Editing a minibinder against nucleoid-associated protein A2Y78_01100

The target was nucleoid-associated protein A2Y78_01100 from Acidobacteriota, or possibly one domain of it.

Target sequence: MNVAKLLQQAQQAQTQMQKALGELEVEGSAGGGLVRVRLNGLKDLKGVVIDAKALAGEEATLVEDLVVAAWQEASRLLEERSRELLARMGLPAGMSGLF

Starting binder sequence: DDIIEKEVEIFESLDPDITVTLKKKDDEVELYIDVGGVSIKVTMKEDNIELIMRAGDHELVLEYPMKPRERERNVKFLAFFIFIVILEAVDDDN

Here is the predicted structure of the unmutated complex.
């Protein structure tokens, strides 16, 4: 077993995986689409879209709750999509937290 | 060290013959893994993490800083590298 070669291969694989996860985006929504949250596979928040016209006159706490709910849905979708990505690359799903 | 403990369960699931020992002491955590003729020792200290790996006549020593900005990244990479080595050691074990 050539451990130095394995180290190089692991470094290359990690870089490729981080790139792939960075390009993977999901969108979660809440309130029937009134709030949408986008995340990428590295857990970066890419955007929040709020339907301000439809939510005009509502309390700020409702909007805040919808953002949290949309973020939670986005997070669940991301976990599923990341698991699929690891499977396509021949990696066990348990490794998704290592990136 | 929560990352390491989480990954210990994954490592143990890869092969019933893998031996994993985790020792915790004040400011240090030591992890020992033996599988398929490969021995791995990881020492997490306050300011660095060290990996020593022996496979036959080969030896690899890695050290990474544990400063807050780099800690999670370095621990995650070492866990990933250990996983790759375990997979290779299990695959080569005939």
């Amino acid at each position: 077993m050539n451990v130095a070669k394995l180290l190089q291969q692991a470094q290359q694989a990690q870089t490729q995986m981080q790139k792939a996860l960075g390009e993977l985006e999901v969108e979660g929504s809440a309130g029937g689409g009134l709030v949408r949250v986008r995340l990428n596979g590295l857990k970066d928040l890419k955007g929040v879209v709020i339907d301000a016209k439809a939510l005009a006159g509502e309390e700020a706490t409702l909007v805040e709750d919808l953002v949290v709910a949309a973020w939670q849905e986005a997070s669940r979708l991301l976990e599923e999509r990341s698991r699929e990505l690891l499977a396509r690359m021949g990696l066990p799903a348990g490794m998704s937290g290592l990136f | 060290d929560d990352i390491i403990e989480k990954e210990v369960e994954i490592f143990e699931s890869l092969d019933p013959d893998i031996t994993v020992t985790l020792k915790k002491k004040d400011d240090e955590v030591e992890l020992y893994i033996d599988v398929g003729g490969v021995s791995i020792k990881v020492t997490m200290k306050e300011d660095n993490i060290e990996l020593i790996m022996r496979a036959g006549d080969h030896e690899l020593v890695l050290e990474y800083p544990m400063k807050p900005r780099e800690r999670e990244r370095n621990v995650k990479f070492l866990a990933f590298f250990i996983f790759i080595v375990i997979l290779e050691a299990v695959d080569d074990d005939n």

Every structure and binding outcome here was computed, and none was measured.

Trial 1 made Glu28Val + Phe81Ile + Phe83Tyr in the binder, and the complex was predicted to form far less readily. On the binder's second helix, Phe81 had rested against target Leu6 and Leu7, and Phe83 against target Pro92 and Met95. Glu28, on strand 2, had no lasting contact. The variant could not be placed reliably, leaving its contacts unknown.

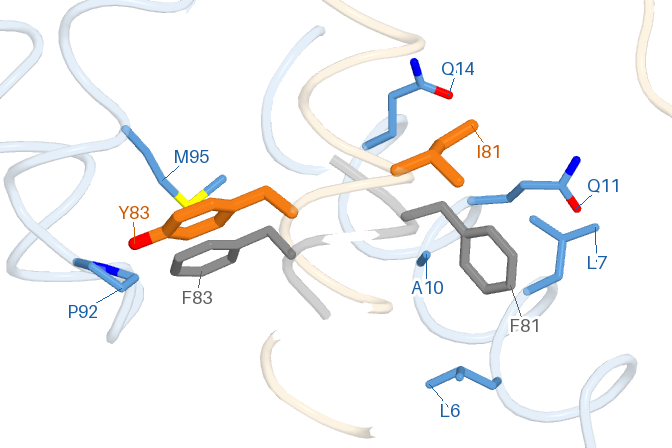
Phe81Ile and Phe83Tyr, with old side chains in gray, new ones in orange, and target residues including Leu6, Leu7, Pro92 and Met95 in blue. Here and below, any dashes link polar atoms that lie close in one sampled model; the text follows the consensus of the predictions, so the two can differ.

For trial 2, His58Gln + Phe81Ile, the computed verdict was much worse binding. His58, on strand 5, had only grazed target Met1 and Val3. Again no dependable complex emerged, which cast suspicion on the shared Phe81Ile.

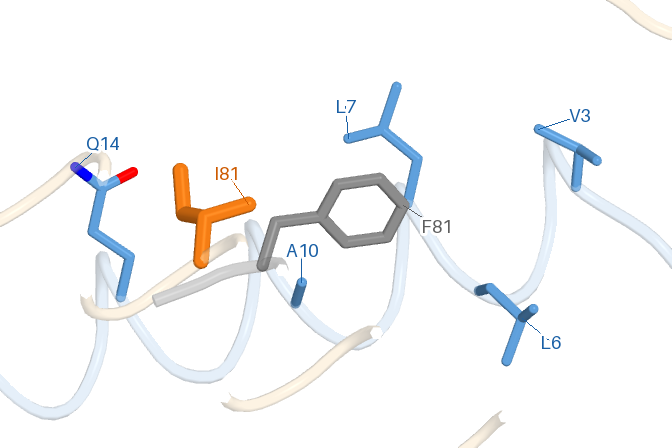
Phe81Ile beside target Leu6, Leu7 and Ala10.

In trial 3, Lys6Gln + Phe81Ile fell far short of the parent sequence in predicted binding. Its placement was uncertain too. Binder Lys6, on the first helix, had no steady partner, so this arrangement of the interface probably relied on the broad Phe81 ring reaching the target's leucines.

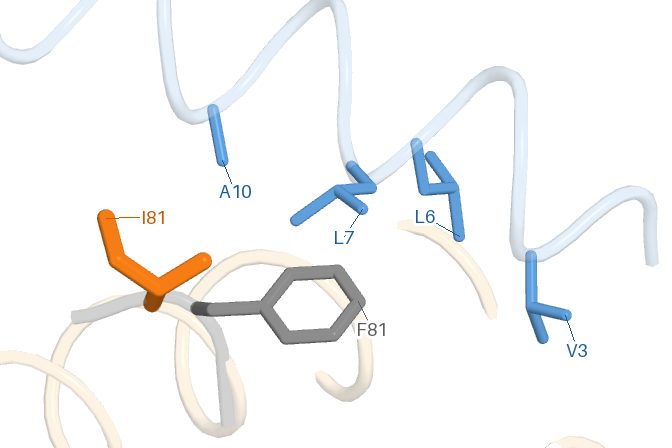
Phe81Ile laid onto the parent's pose, near target Val3, Leu6, Leu7 and Ala10.

Trial 4, Ile3Pro + Glu7Leu + Phe83Tyr, compromised predicted affinity. The binder's new Leu7 kept the first helix against target Leu98, which Pro3, in a loop, now brushed. Tyr83 retained the old ring's partners and added target Leu91 and a hydrogen bond to the Gly90 backbone. However, the binder's strands lost contacts with target Val3 and Leu7, perhaps outweighing those gains.

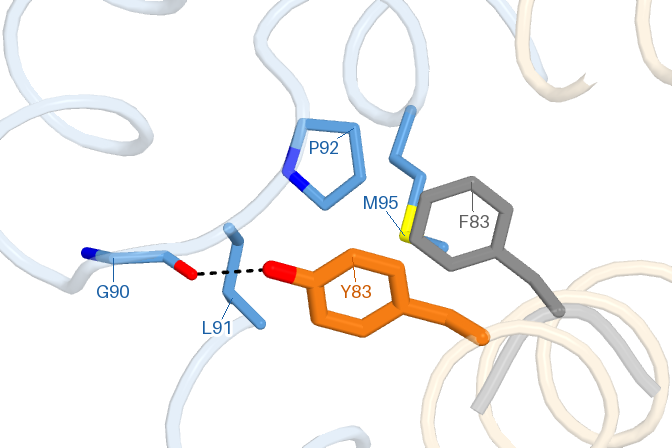
Phe83Tyr with target Gly90, Leu91, Pro92 and Met95.

After Glu59Val + Phe83Tyr in trial 5, modelled affinity was about the same. Position 59, on strand 5, never engaged the target steadily, and Tyr83 lay against target Pro92 and Met95 as phenylalanine had. The added hydroxyl seemed tolerable, but the parent sequence was retained.

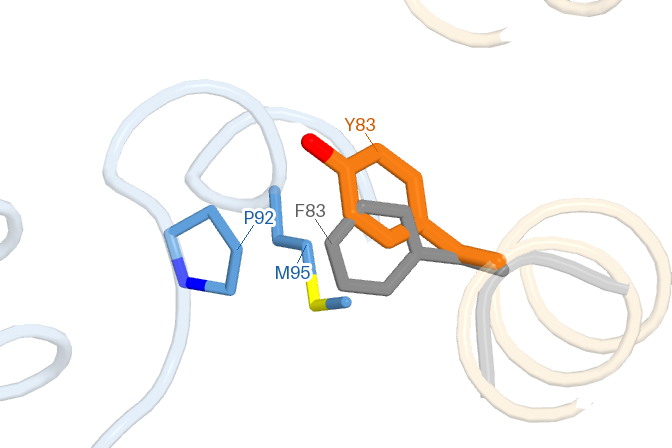
Phe83Tyr next to target Pro92 and Met95.

After Lys76Arg + Phe77Asp + Glu88Lys in trial 6, the binder was expected to bind far more loosely. All three lay on the second helix. Lys76 had hydrogen-bonded to the target's Gly97 backbone, Phe77 had covered target Leu7, Ala10, Gln11 and Gln14, and Glu88 had met target Met1 and Leu6. Burying aspartate's charge where a ring had been may have been costly, though no trustworthy structure was available to check.

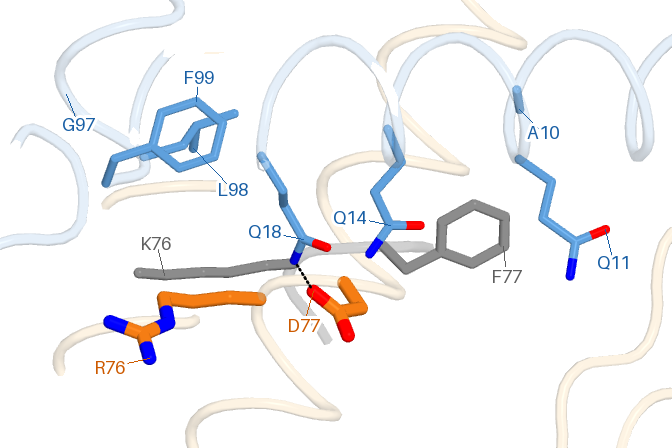
Phe77Asp and Lys76Arg with target Ala10, Gln11, Gln14, Gly97 and Leu98.

With Glu59Val + Phe81Ile in trial 7, the complex was predicted to form much less readily, and no clear binding mode appeared. Since Glu59Val had seemed harmless in trial 5, losing the ring against target Leu6 and Leu7 was the likelier cause.

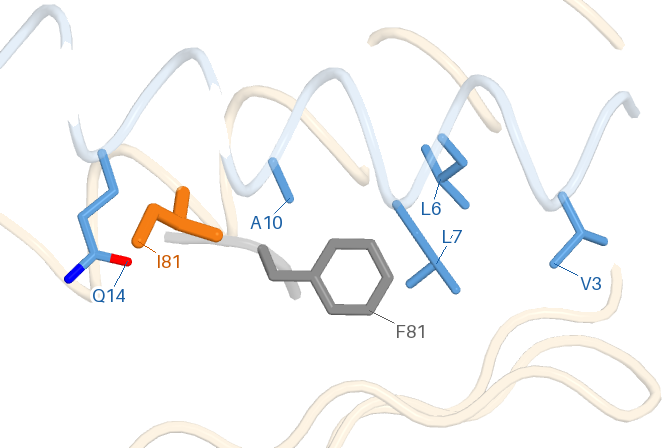
Phe81Ile among target Val3, Leu6, Leu7, Ala10 and Gln14.

For trial 8, His58Gln + Phe83Ala, the computed verdict was improved binding. Where histidine had barely reached, Gln58 hydrogen-bonded to the backbone of target Met1 and Val3 and leaned on Val3, plausibly because a flexible amide suits exposed backbone. Ala83 kept target Met95, while binder Leu14 took over Pro92 and binder Ile10 reached Gly97 and Leu98. Neither edit was tested alone, and both entered the parent sequence.

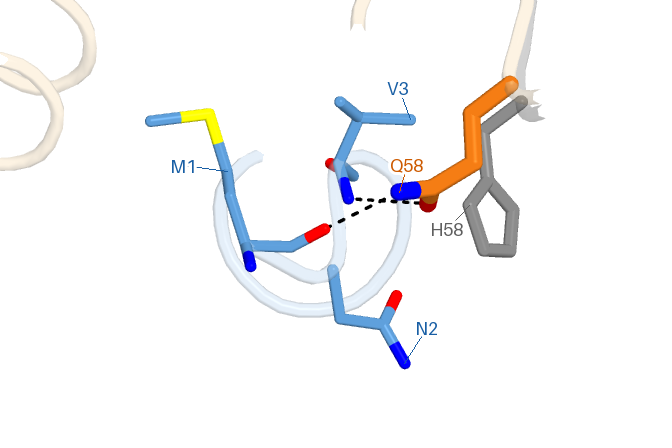
His58Gln with target Met1, Asn2 and Val3.

In trial 9, Ile3Pro + Ala55Arg + Ala89Val greatly underperformed the new parent sequence in modelled binding. Ala55, on strand 4, and Ala89, on the second helix, had both skimmed target Met1, while Ile3 had no stable contact. These light contacts did not explain the drop, and the variant had no reliable placement.

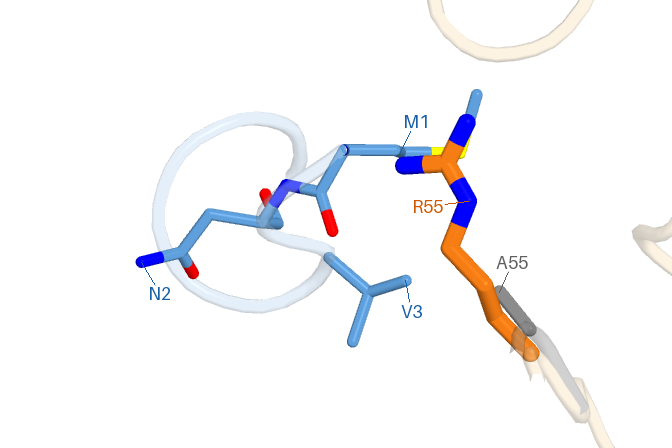
Ala55Arg laid onto the parent's pose, near target Met1, Asn2 and Val3.

Trial 10, Phe81Ile + Ala83Tyr, severely compromised predicted affinity. Phe81 had covered target Leu6, Leu7 and Ala10, and Ala83 had touched target Met95. The complex was left unresolved, echoing the earlier Phe81Ile trials, although restored bulk at position 83 could also have contributed.

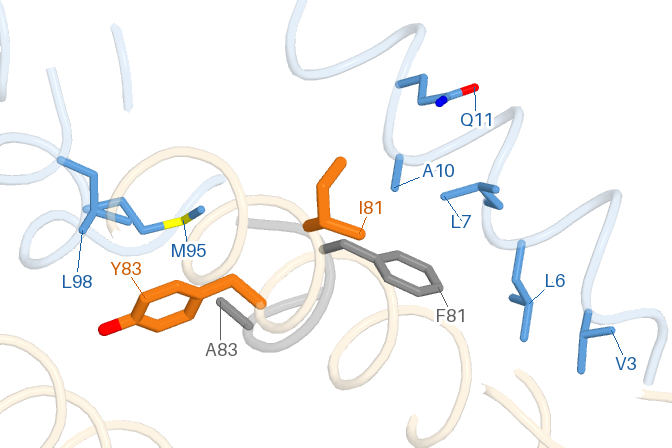
Phe81Ile and Ala83Tyr with target Leu6, Leu7, Ala10 and Met95.

After Leu14Tyr + Glu88Leu in trial 11, computed affinity was far lower. Leu14, on the first helix, had contacted target Pro92, and Glu88 had lain along target Met1 and Leu6. Crowding by tyrosine or loss of an acid near the target's amino terminus might have mattered, but the model was too uncertain to say.

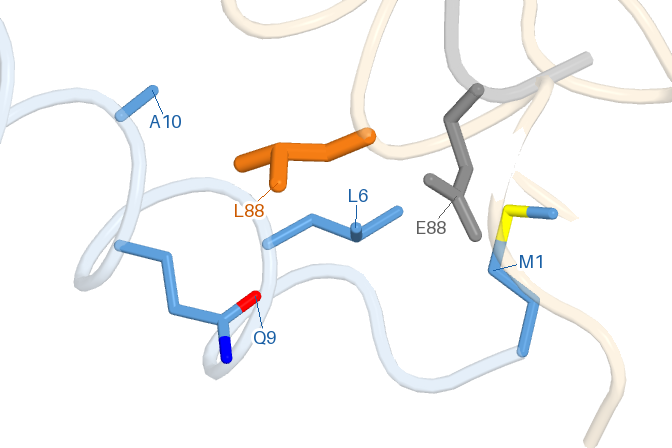
Glu88Leu beside target Met1, Leu6, Gln9 and Ala10.

After Phe77Gln + Phe81Ile + Ile84Val in trial 12, the binder was expected to bind more tightly. The second helix now met the target differently. Gln77 kept target Gln14, Ile81 left target Leu6 and Leu7 to sit against Ala10, Gln11 and Gln14, and position 84 moved from target Leu6 to Ala10 and Ala13. Shrinking these neighbours together apparently allowed a fit that Ile81 could not reach between Phe77 and Ile84. All three edits were carried forward.

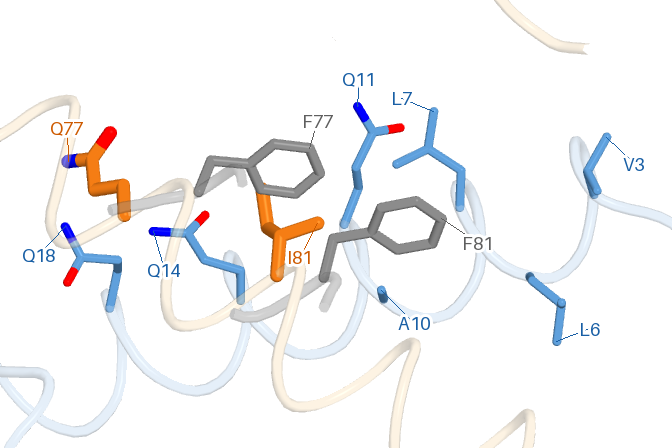
Phe81Ile and Phe77Gln with target Leu7, Ala10, Gln11, Gln14 and Gln18.

With Ala55Arg + Arg71His in trial 13, the complex was predicted to form more readily. Arg55 replaced alanine's simple contact with target Met1 by a hydrogen bond to its backbone, while binder Gln58 gave up its own bond there and met target Asn2. Loop position 71 had no steady contact either way, making Arg55 the more plausible, though unproven, contributor. Both edits joined the parent sequence.

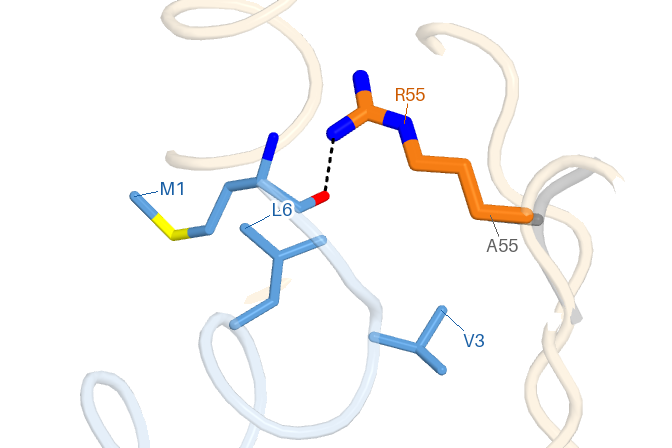
Ala55Arg with target Met1, Val3 and Leu6.

For trial 14, Phe80Leu + Ala83Thr, the computed verdict was much worse binding. Phe80, on the second helix, had nestled among target Gln14, Met17, Leu91, Met95, Leu98 and Phe99, with Ala83 also against Met95. No credible complex remained. Leucine may have underfilled this largely hydrophobic pocket, though threonine's effect could not be separated.

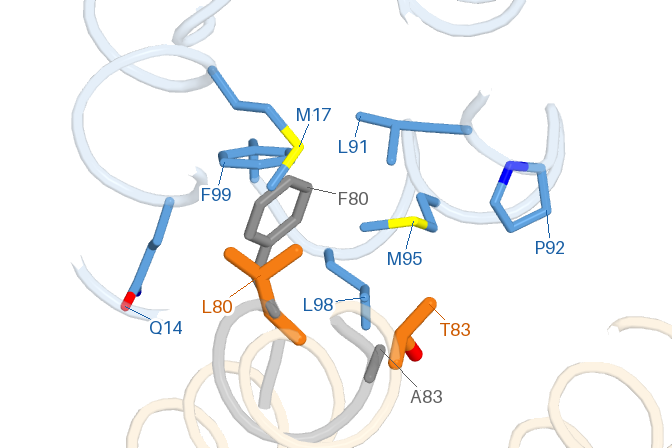
Phe80Leu and Ala83Thr with target Met17, Leu91, Met95, Leu98 and Phe99.

In trial 15, Glu7Thr + Met53Phe + Phe80Ile trailed the parent sequence badly in predicted binding. Phe53, on strand 4, kept target Val3 and added Leu7, but Thr7 scarcely reached target Leu98, and Ile80 lost target Leu91 and Met95. Binder Ile10 and Leu14 also let go of Met95, suggesting a poorer fit around the target's C-terminal segment.

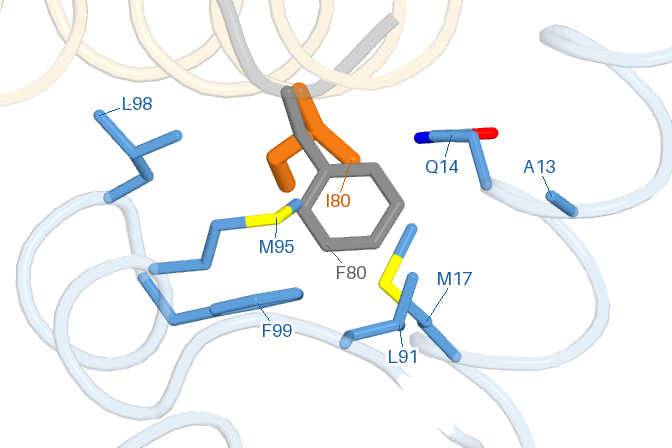
Phe80Ile among target Gln14, Met17, Leu91, Met95, Leu98 and Phe99.

Trial 16, Gln58Arg + Ile81Leu, sharply compromised modelled affinity. Gln58 had adjoined target Asn2, and Ile81 target Gln11 and Gln14. The variant found no convincing placement, so either the longer, charged arginine or leucine's different branching could have been responsible.

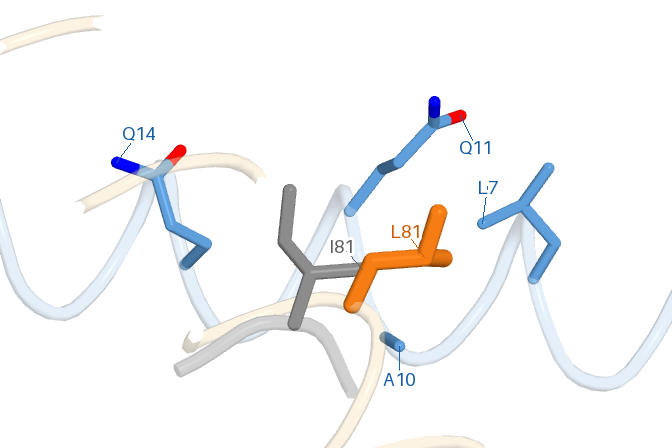
Ile81Leu laid onto the parent's pose, near target Leu7, Ala10, Gln11 and Gln14.

After Arg54Gln + Ile81Met in trial 17, predicted affinity was essentially unchanged. Position 54, on strand 4, only brushed target Val3 in both forms. Met81 kept target Gln11 and traded Gln14 for Leu7 and Ala10, seemingly an even exchange for a flexible side chain. Neither edit was kept.

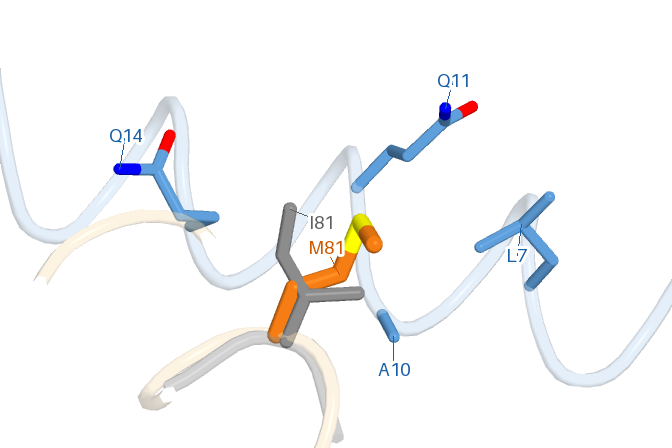
Ile81Met with target Leu7, Ala10, Gln11 and Gln14.

After Leu14Glu + Met53Ile + Glu88Ile in trial 18, the binder was expected to bind much more loosely. Ile53 still touched target Val3, and Ile88 engaged target Met1, Leu6 and Gln9 more fully than glutamate had. But Glu14 lost target Met95, and binder Glu7 and Ile10 lost target Leu98. A charge facing this nonpolar patch may have loosened the first helix's hold.

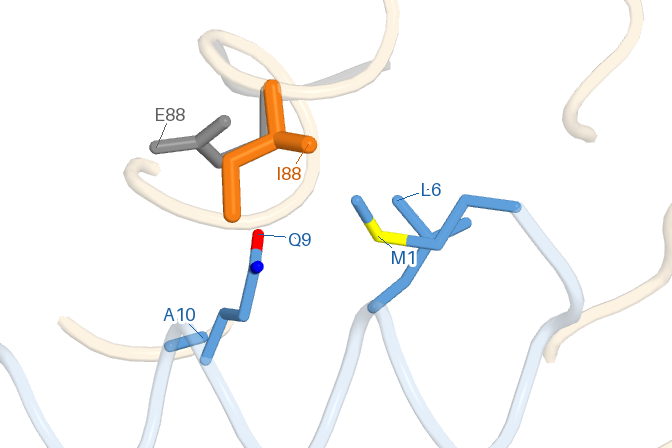
Glu88Ile beside target Met1, Leu6, Gln9 and Ala10.

The best design came from trial 13 and was predicted to bind far better than the start. It carried Ala55Arg + His58Gln + Arg71His + Phe77Gln + Phe81Ile + Phe83Ala + Ile84Val.

Final binder sequence: DDIIEKEVEIFESLDPDITVTLKKKDDEVELYIDVGGVSIKVTMKEDNIELIMRRGDQELVLEYPMKPREHERNVKQLAFIIAVVILEAVDDDN

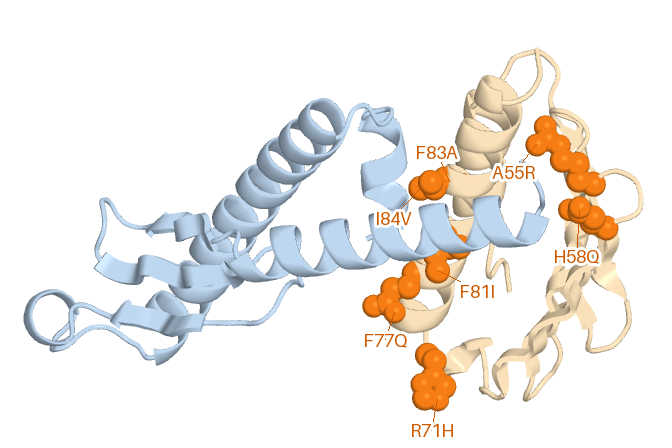
The whole final complex, with the target in pale blue, the binder in pale orange and side chains that differ from the start as orange spheres.

The predictions favored hydrophobic cover for the target's C-terminal segment. Binder Phe80 filled the pocket between target Met17, Leu91, Met95, Leu98 and Phe99, supported by nonpolar binder Ile10, Leu14 and Leu87 and a small Ala83. Along the target's N-terminal helix, they favored binder Gln77, Ile81 and Val84 as a set, with methionine tolerated at 81. Polar binder residues secured the edges: Arg55 and Asp92 hydrogen-bonded to the target's Met1 backbone, Gln58 met target Asn2, Gln77 bonded to target Gln18, Lys76 bonded to the target's Phe99 backbone, and Arg73 formed a salt bridge with target Asp44.

The predictions disfavored binders with Ile81 while Phe77 and Ile84 remained. They also went against variants that shrank Phe80, replaced Leu14 or Glu88, or placed aspartate at 77, arginine at 58 or proline at 3, although each of those edits was seen only alongside others.